The target was the omega subunit of DNA-directed RNA polymerase from Candidatus Hakubella thermalkaliphila.

Target sequence: MAKPINIDELMEKIDSRFTLAVLAAARARQLRAYFNSLKAPLEKCDYRPPLVETSSTKPLTVAFKEVLQDKVTYRRKVDGIK

Starting minibinder sequence: SLNLSSSEKILIKYIIFYPFNGEPPKSKSELEAQDKKIEKLMEEIKDDIEENKDILLQLGEAIIEQN

All structures and binding outcomes described here were computed, and none was measured.

## Candidate 1

With Leu56Asp and Gln58Asp introduced into the binder's second helix, predicted affinity fell sharply. Leu56 had rested against target Leu60 and Phe64, and Gln58 against target Ile7. The candidate could not be placed reliably on the target, plausibly because carboxylates are costly to bury against hydrophobic side chains. The starting design remained the parent sequence.

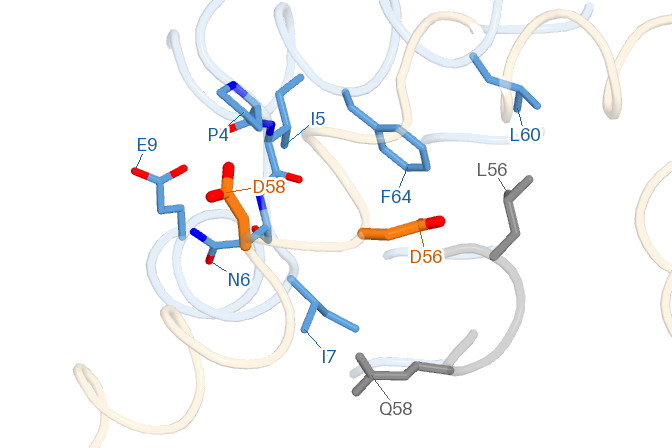
Leu56Asp and Gln58Asp laid onto the earlier pose near target Ile7, Leu60 and Phe64, with old side chains gray, new ones orange and target residues blue. These views use one predicted model apiece and draw its polar contacts as dashes; the text follows the consensus of the predictions, so the two can differ.

## Candidate 2

For Ile55Leu, Leu56Ile and Ala62Gln, the computed verdict was a loss. Leu55 kept a broadly similar footprint and Gln62 still met target Arg17, but Ile56 lost target Phe64 and only grazed target Leu60. Binder Ile63 and Gln66 also gave up contacts. Side-chain shape may therefore matter here even when hydrophobicity is conserved.

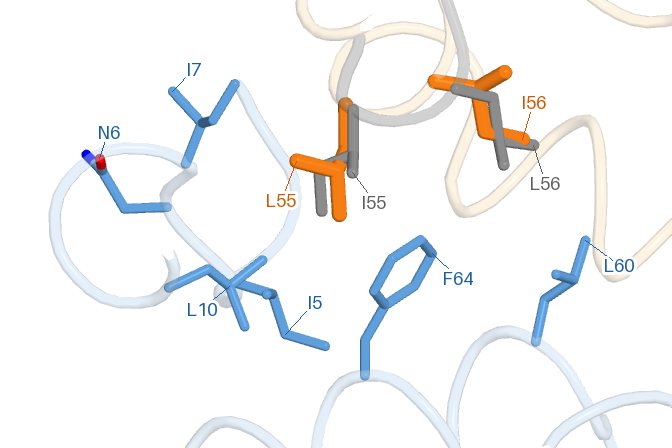
Ile55Leu and Leu56Ile near target Ile5, Ile7, Leu10, Leu60 and Phe64.

## Candidate 3

Relative to the parent sequence, Pro19Ile and Ile63Leu gave a better predicted binder. In the first helix, Pro19 had contacted only target Ala25. Ile19 also reached target Ala28, Arg29 and Leu60, and its backbone hydrogen-bonded to Arg29. Neighbouring binder Tyr18 gained contact with target Ala25, while Leu63 kept its predecessor's partners, target Phe18 and Ala21. The contacts suggested that position 19 drove the gain, although it was not tested alone. Both substitutions entered the parent sequence.

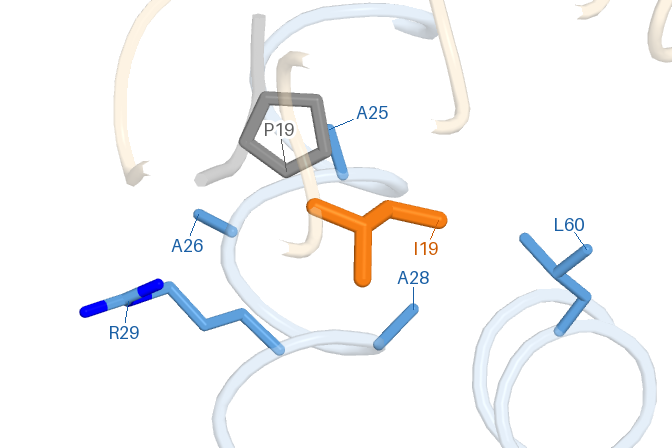
Pro19Ile near target Ala25, Ala28, Arg29 and Leu60.

## Candidate 4

Binding was evaluated for Ile15Val, Ile45Tyr and Leu63Ile, which together neither helped nor hurt in the prediction. Val15 lost a marginal contact with target Ala21, and Ile63 lost target Phe18. Tyr45 met target Pro59 and hydrogen-bonded to target Arg32, but binder Glu44 lost its salt bridge to that arginine. Gains and losses may have cancelled, and the parent sequence stood.

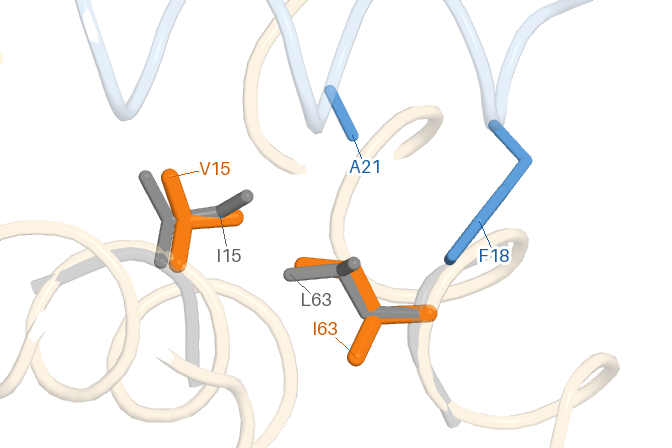
Leu63Ile and Ile15Val near target Phe18 and Ala21.

## Candidate 5

Glu44Tyr and Gln66Tyr, considered together, left modelled binding about the same. Position 44 exchanged its salt bridge with target Arg32 for a hydrogen bond to target Lys39, while Tyr66 lay more fully against target Phe18 than glutamine had. The salt bridge thus seemed replaceable, at least alongside other new contacts. Neither substitution was retained.

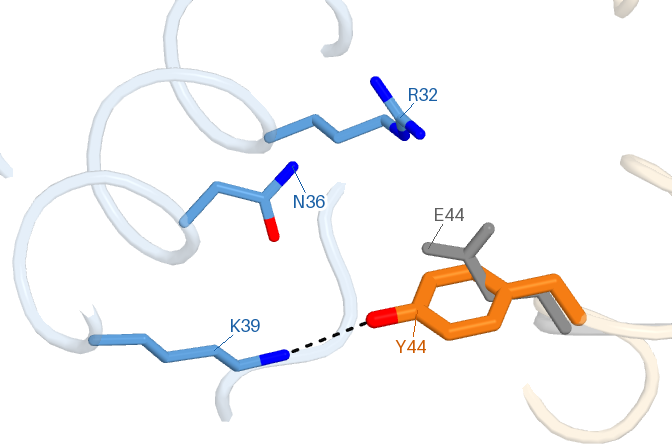
Glu44Tyr near target Arg32, Asn36 and Lys39.

## Candidate 6

When Ile55Trp and Leu59Ser were introduced, predicted binding became much looser. Ile55 had nestled among target Ile5, Asn6, Ile7, Leu10 and Phe64. Tryptophan kept only Ile7 and Phe64 of these, reaching instead to target Ala24 and Leu60. Leu59 had spanned target Arg17, Leu20, Ala21 and Phe64, whereas serine touched only Ala21. Binder Asn52 and Leu56 also lost target Phe64, suggesting a disrupted hydrophobic core.

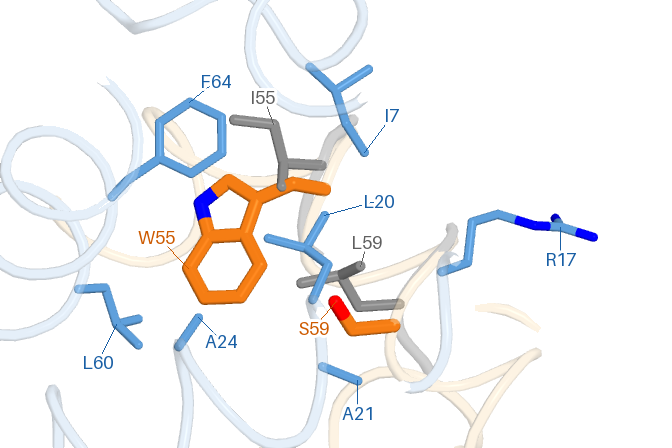
Ile55Trp and Leu59Ser near target Ile7, Leu20, Ala21, Ala24 and Phe64.

## Candidate 7

With Ile15Leu and Ala62Leu in place, computed affinity fell. Leu15 lost the faint contact with target Ala21, Leu62 met target Arg17 just as alanine had, and binder Ile19 slipped away from target Ala28. The larger side chain at position 62 gained no new partner, but these modest changes did not clearly explain the loss.

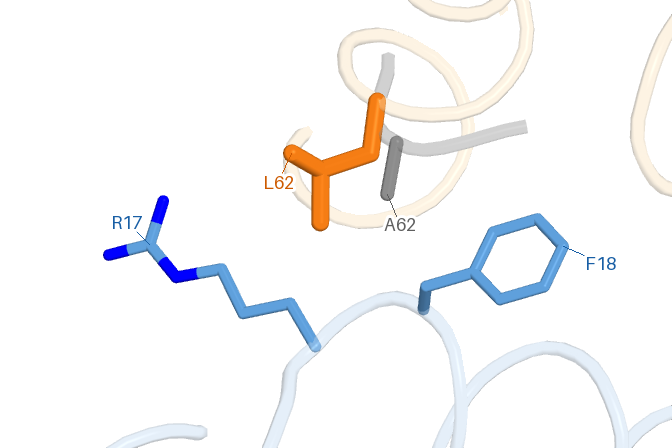
Ala62Leu near target Arg17 and Phe18.

## Candidate 8

The predicted verdict on Asn52Gln, Ile55Thr and Ala62Gln was a large loss. Gln52 preserved its contacts with target Thr61 and Phe64, and both it and Thr55 hydrogen-bonded to the backbone of target Ile5. However, the smaller, polar Thr55 no longer covered target Ile7 or Leu10. Gln62 stayed against target Arg17, which binder Leu59 lost. The new hydrogen bonds apparently could not repay the lost nonpolar burial.

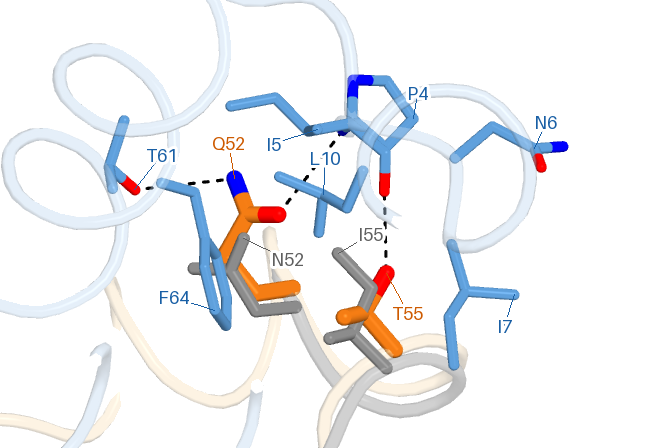
Ile55Thr and Asn52Gln near target Ile5, Ile7, Leu10, Thr61 and Phe64.

## Candidate 9

Compared with the parent sequence, Ile16Met, Phe20Met and Asn67Gln made a better binder in the model. Met16 brushed target Leu60, where isoleucine had made no consistent contact. Position 20 kept the hydrogen bond from its backbone to target Arg29, and the terminal residue 67 still had no stable partner. The contacts offered little explanation for the improvement. All three substitutions were carried into the parent sequence.

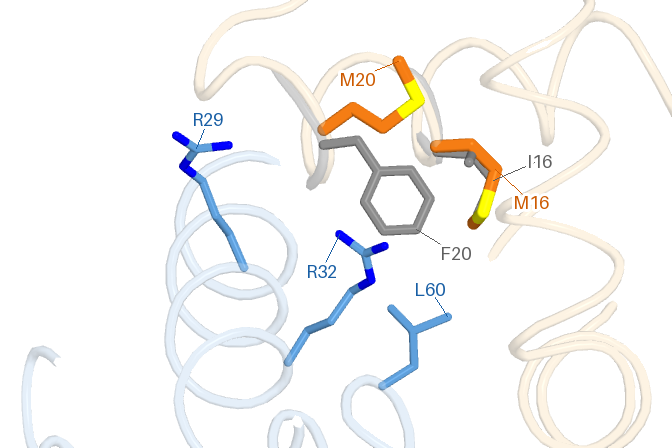
Phe20Met and Ile16Met near target Arg29, Arg32 and Leu60.

## Candidate 10

Evaluation of Tyr18Ala, Lys37Arg and Leu41Phe showed little effect on predicted binding. Tyr18 had covered target Val22 and Ala25, whereas alanine only skimmed Ala25. Position 37 remained without a stable partner, and Phe41 replaced leucine against target Arg32. The tyrosine's contacts appeared dispensable in this combination, and the parent sequence was unchanged.

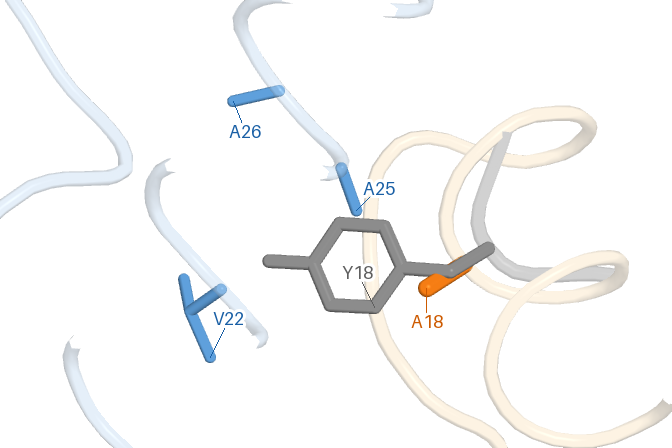
Tyr18Ala near target Val22, Ala25 and Ala26.

## Candidate 11

Leu41Phe, this time with Asp54His and Gln66His, left expected binding essentially alone. Phe41 again lay against target Arg32, and His66 preserved the contact with target Phe18. His54 added a hydrogen bond to the backbone of target Ile5, where aspartate had no steady partner. Such a bond may merely replace one with water, and the candidate was not adopted.

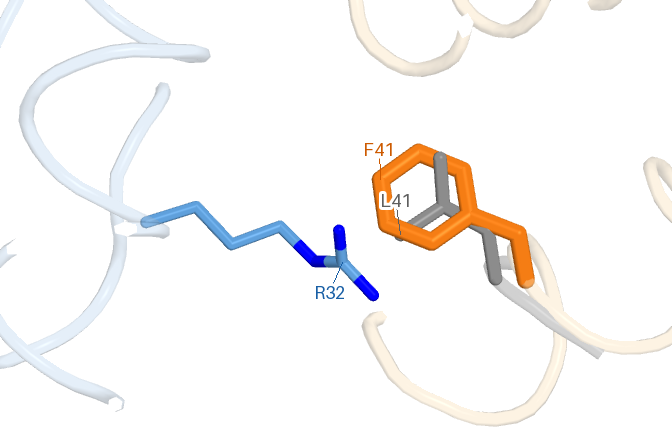
Leu41Phe beside target Arg32.

## Candidate 12

Introducing Asp54Ser, Glu61Gln and Leu63Asp produced looser modelled binding. Ser54, like aspartate, made no lasting contact. Neutral Gln61 lost the salt bridge to target Arg17, while Asp63 left target Ala21 and scarcely reached target Phe18. Either the missing ion pair or the charge placed beside a nonpolar surface could have been responsible.

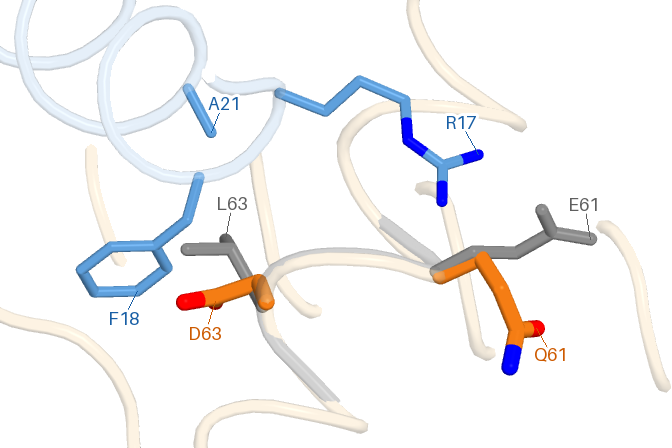
Leu63Asp and Glu61Gln near target Arg17, Phe18 and Ala21.

## Candidate 13

With Glu44Asp, Asp48Glu and Glu65Arg introduced, predicted affinity declined. The shorter Asp44 no longer paired with target Arg32, and the charge reversal at position 65 removed a salt bridge to target Arg17. Glu48 reproduced the hydrogen bonds of Asp48 to the backbone of target Leu60 and Thr61 and to the Thr61 side chain. The lost ion pairs were the more visible explanation, though a cost from the longer Glu48 could not be excluded.

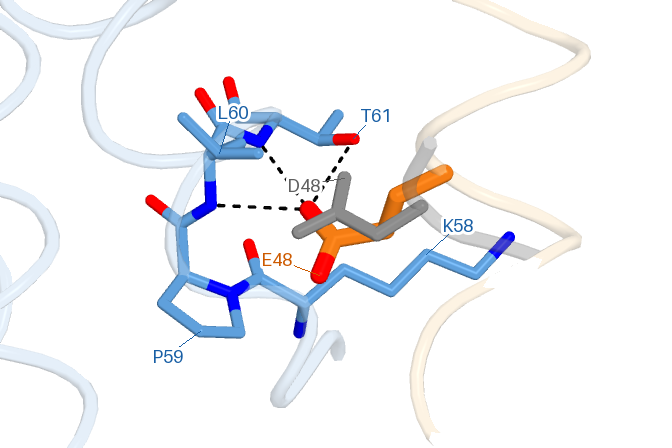
Asp48Glu near target Lys58, Pro59, Leu60 and Thr61.

## Candidate 14

For Leu41Phe with Asp48Tyr, the modelled verdict was a severe loss. No reliable bound arrangement emerged, so new contacts could not be assigned. Because Phe41 had been tolerated in candidates 10 and 11, Tyr48 was the likelier cause. A bulky ring would be a poor replacement for the compact carboxylate that had engaged the backbone of target Leu60 and Thr61.

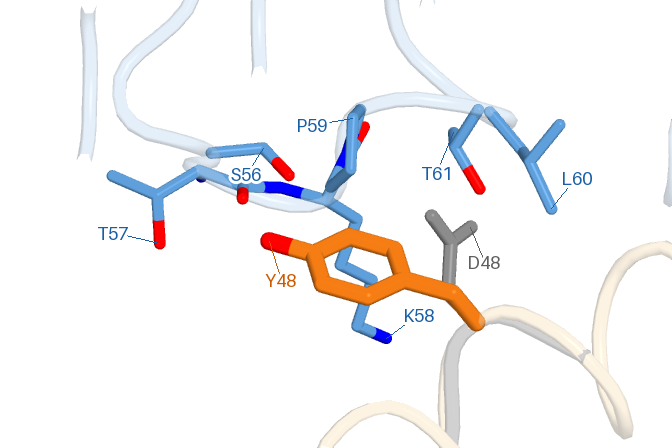
Asp48Tyr laid onto the earlier pose near target Lys58, Leu60 and Thr61.

## Candidate 15

Against the parent sequence, Leu59His and Ala62Leu gave a far poorer predicted binder. His59 still touched target Leu20, Ala21 and Phe64 but lost target Arg17, while Leu62 kept Arg17 and lost target Phe18. Burying a polar imidazole in this hydrophobic site was probably costly, although Ala62Leu had also featured in an earlier loss.

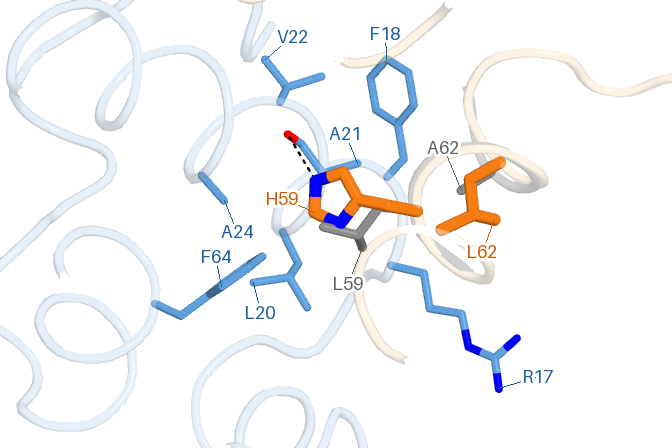
Leu59His and Ala62Leu near target Arg17, Phe18, Leu20, Ala21 and Phe64.

## Candidate 16

Binding was computed for Ile19Arg, Asp47Glu and Ala62Ser, which together weakened it. Arg19 lost target Ala25 and Leu60, brought a positive charge close to target Arg32, and no longer hydrogen-bonded through its backbone to target Arg29. Binder Met20 and Leu41 lost their contacts too. Glu47 stayed marginal at target Lys58, and Ser62 traded packing against target Phe18 for a hydrogen bond to its backbone. Repulsion and poorer packing at position 19 seemed the likeliest causes.

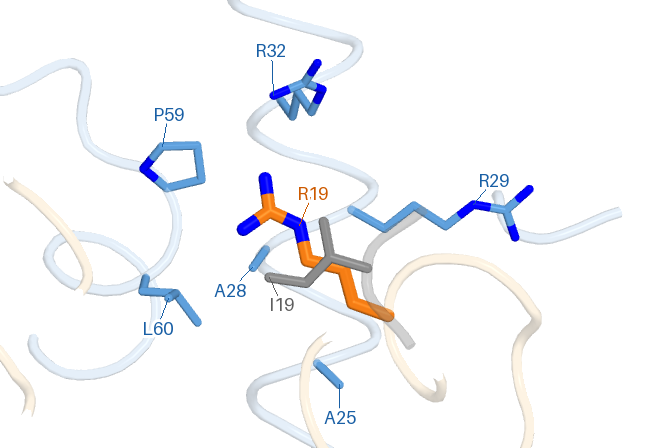
Ile19Arg near target Ala25, Ala28, Arg29, Arg32 and Leu60.

## Candidate 17

Taken together, Met20His and Leu59Phe left predicted binding much as it was. His20 kept the hydrogen bond to target Arg29, which is made through the binder's backbone. Phe59 retained target Leu20, Ala21 and Phe64 and exchanged target Arg17 for Ile7. Set beside the serine and histidine candidates, this suggested that position 59 needed nonpolar bulk more than leucine itself. The parent sequence was kept.

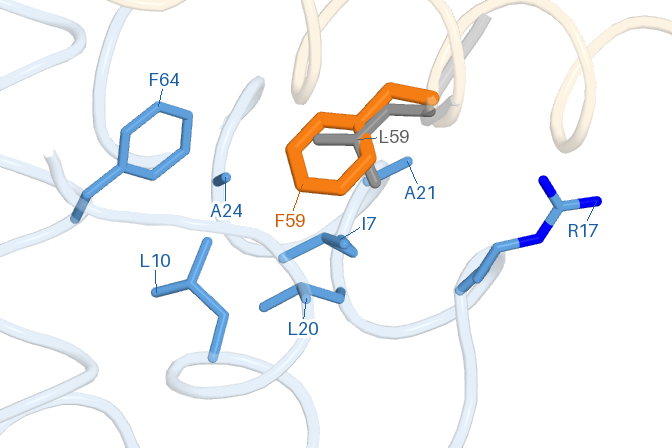
Leu59Phe near target Ile7, Arg17, Leu20, Ala21 and Phe64.

## Candidate 18

Once Glu44Lys and Asp48Ala were introduced, expected binding was far looser. The model found no dependable placement for the binder. Lysine put a positive charge where glutamate had paired with target Arg32, and alanine had no side-chain group to bond with target Leu60 and Thr61. Since Glu44 had been replaceable in candidate 5, losing Asp48 probably mattered more, though repulsion may have contributed.

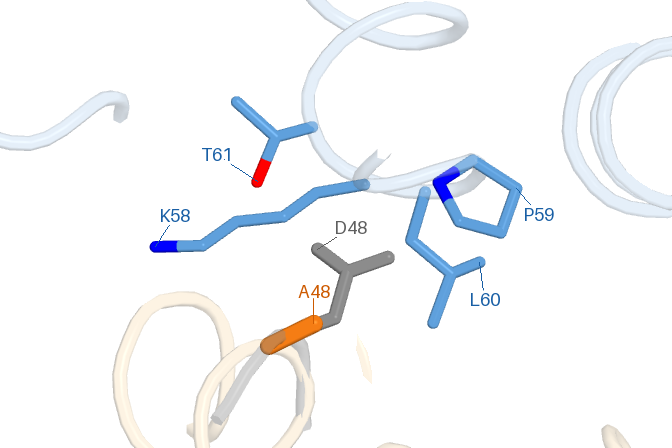
Asp48Ala laid onto the earlier pose near target Lys58, Leu60 and Thr61.

## Final design and the preferences of the target

Candidate 9 was the best design overall, carrying Ile16Met, Pro19Ile, Phe20Met, Ile63Leu and Asn67Gln. It was predicted to bind far better than the starting design, through a confidently modelled interface.

Final sequence: SLNLSSSEKILIKYIMFYIMNGEPPKSKSELEAQDKKIEKLMEEIKDDIEENKDILLQLGEALIEQQ

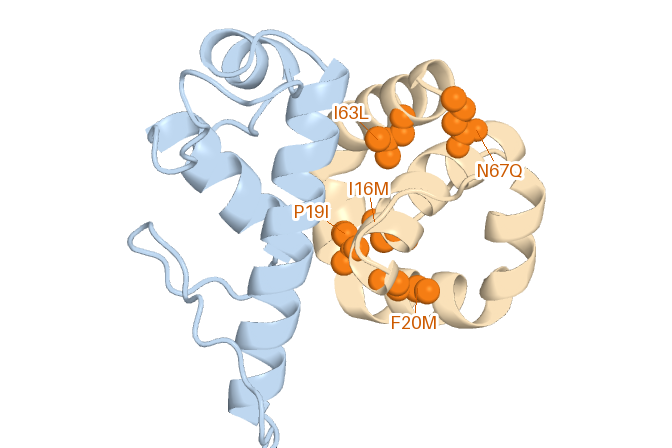
The final complex, with the target pale blue, the binder pale orange and side chains that differ from the start shown as orange spheres.

Although substitutions were always tested in groups, the predictions favored a hydrophobic core on the binder's second helix, facing target Ile7, Leu10, Leu20, Ala21, Leu60 and Phe64. This meant isoleucine at binder position 55, leucine at 56, leucine or phenylalanine at 59, and leucine or isoleucine at 63. Every candidate that replaced Ala62 fared worse. On the first helix, they favored nonpolar Ile19 against target Ala25, Ala28, Arg29 and Leu60.

Among polar contacts, the predictions favored a carboxylate at binder position 48, best supported as aspartate, to engage target Leu60 and Thr61. They also favored keeping Glu61 and Glu65 opposite target Arg17, whereas binder positions 18, 20, 41 and 66 were more permissive. The changes to avoid were polar or charged residues in the core, tryptophan at 55, positive charges facing target Arg17 or Arg32, and removal of the carboxylate at 48.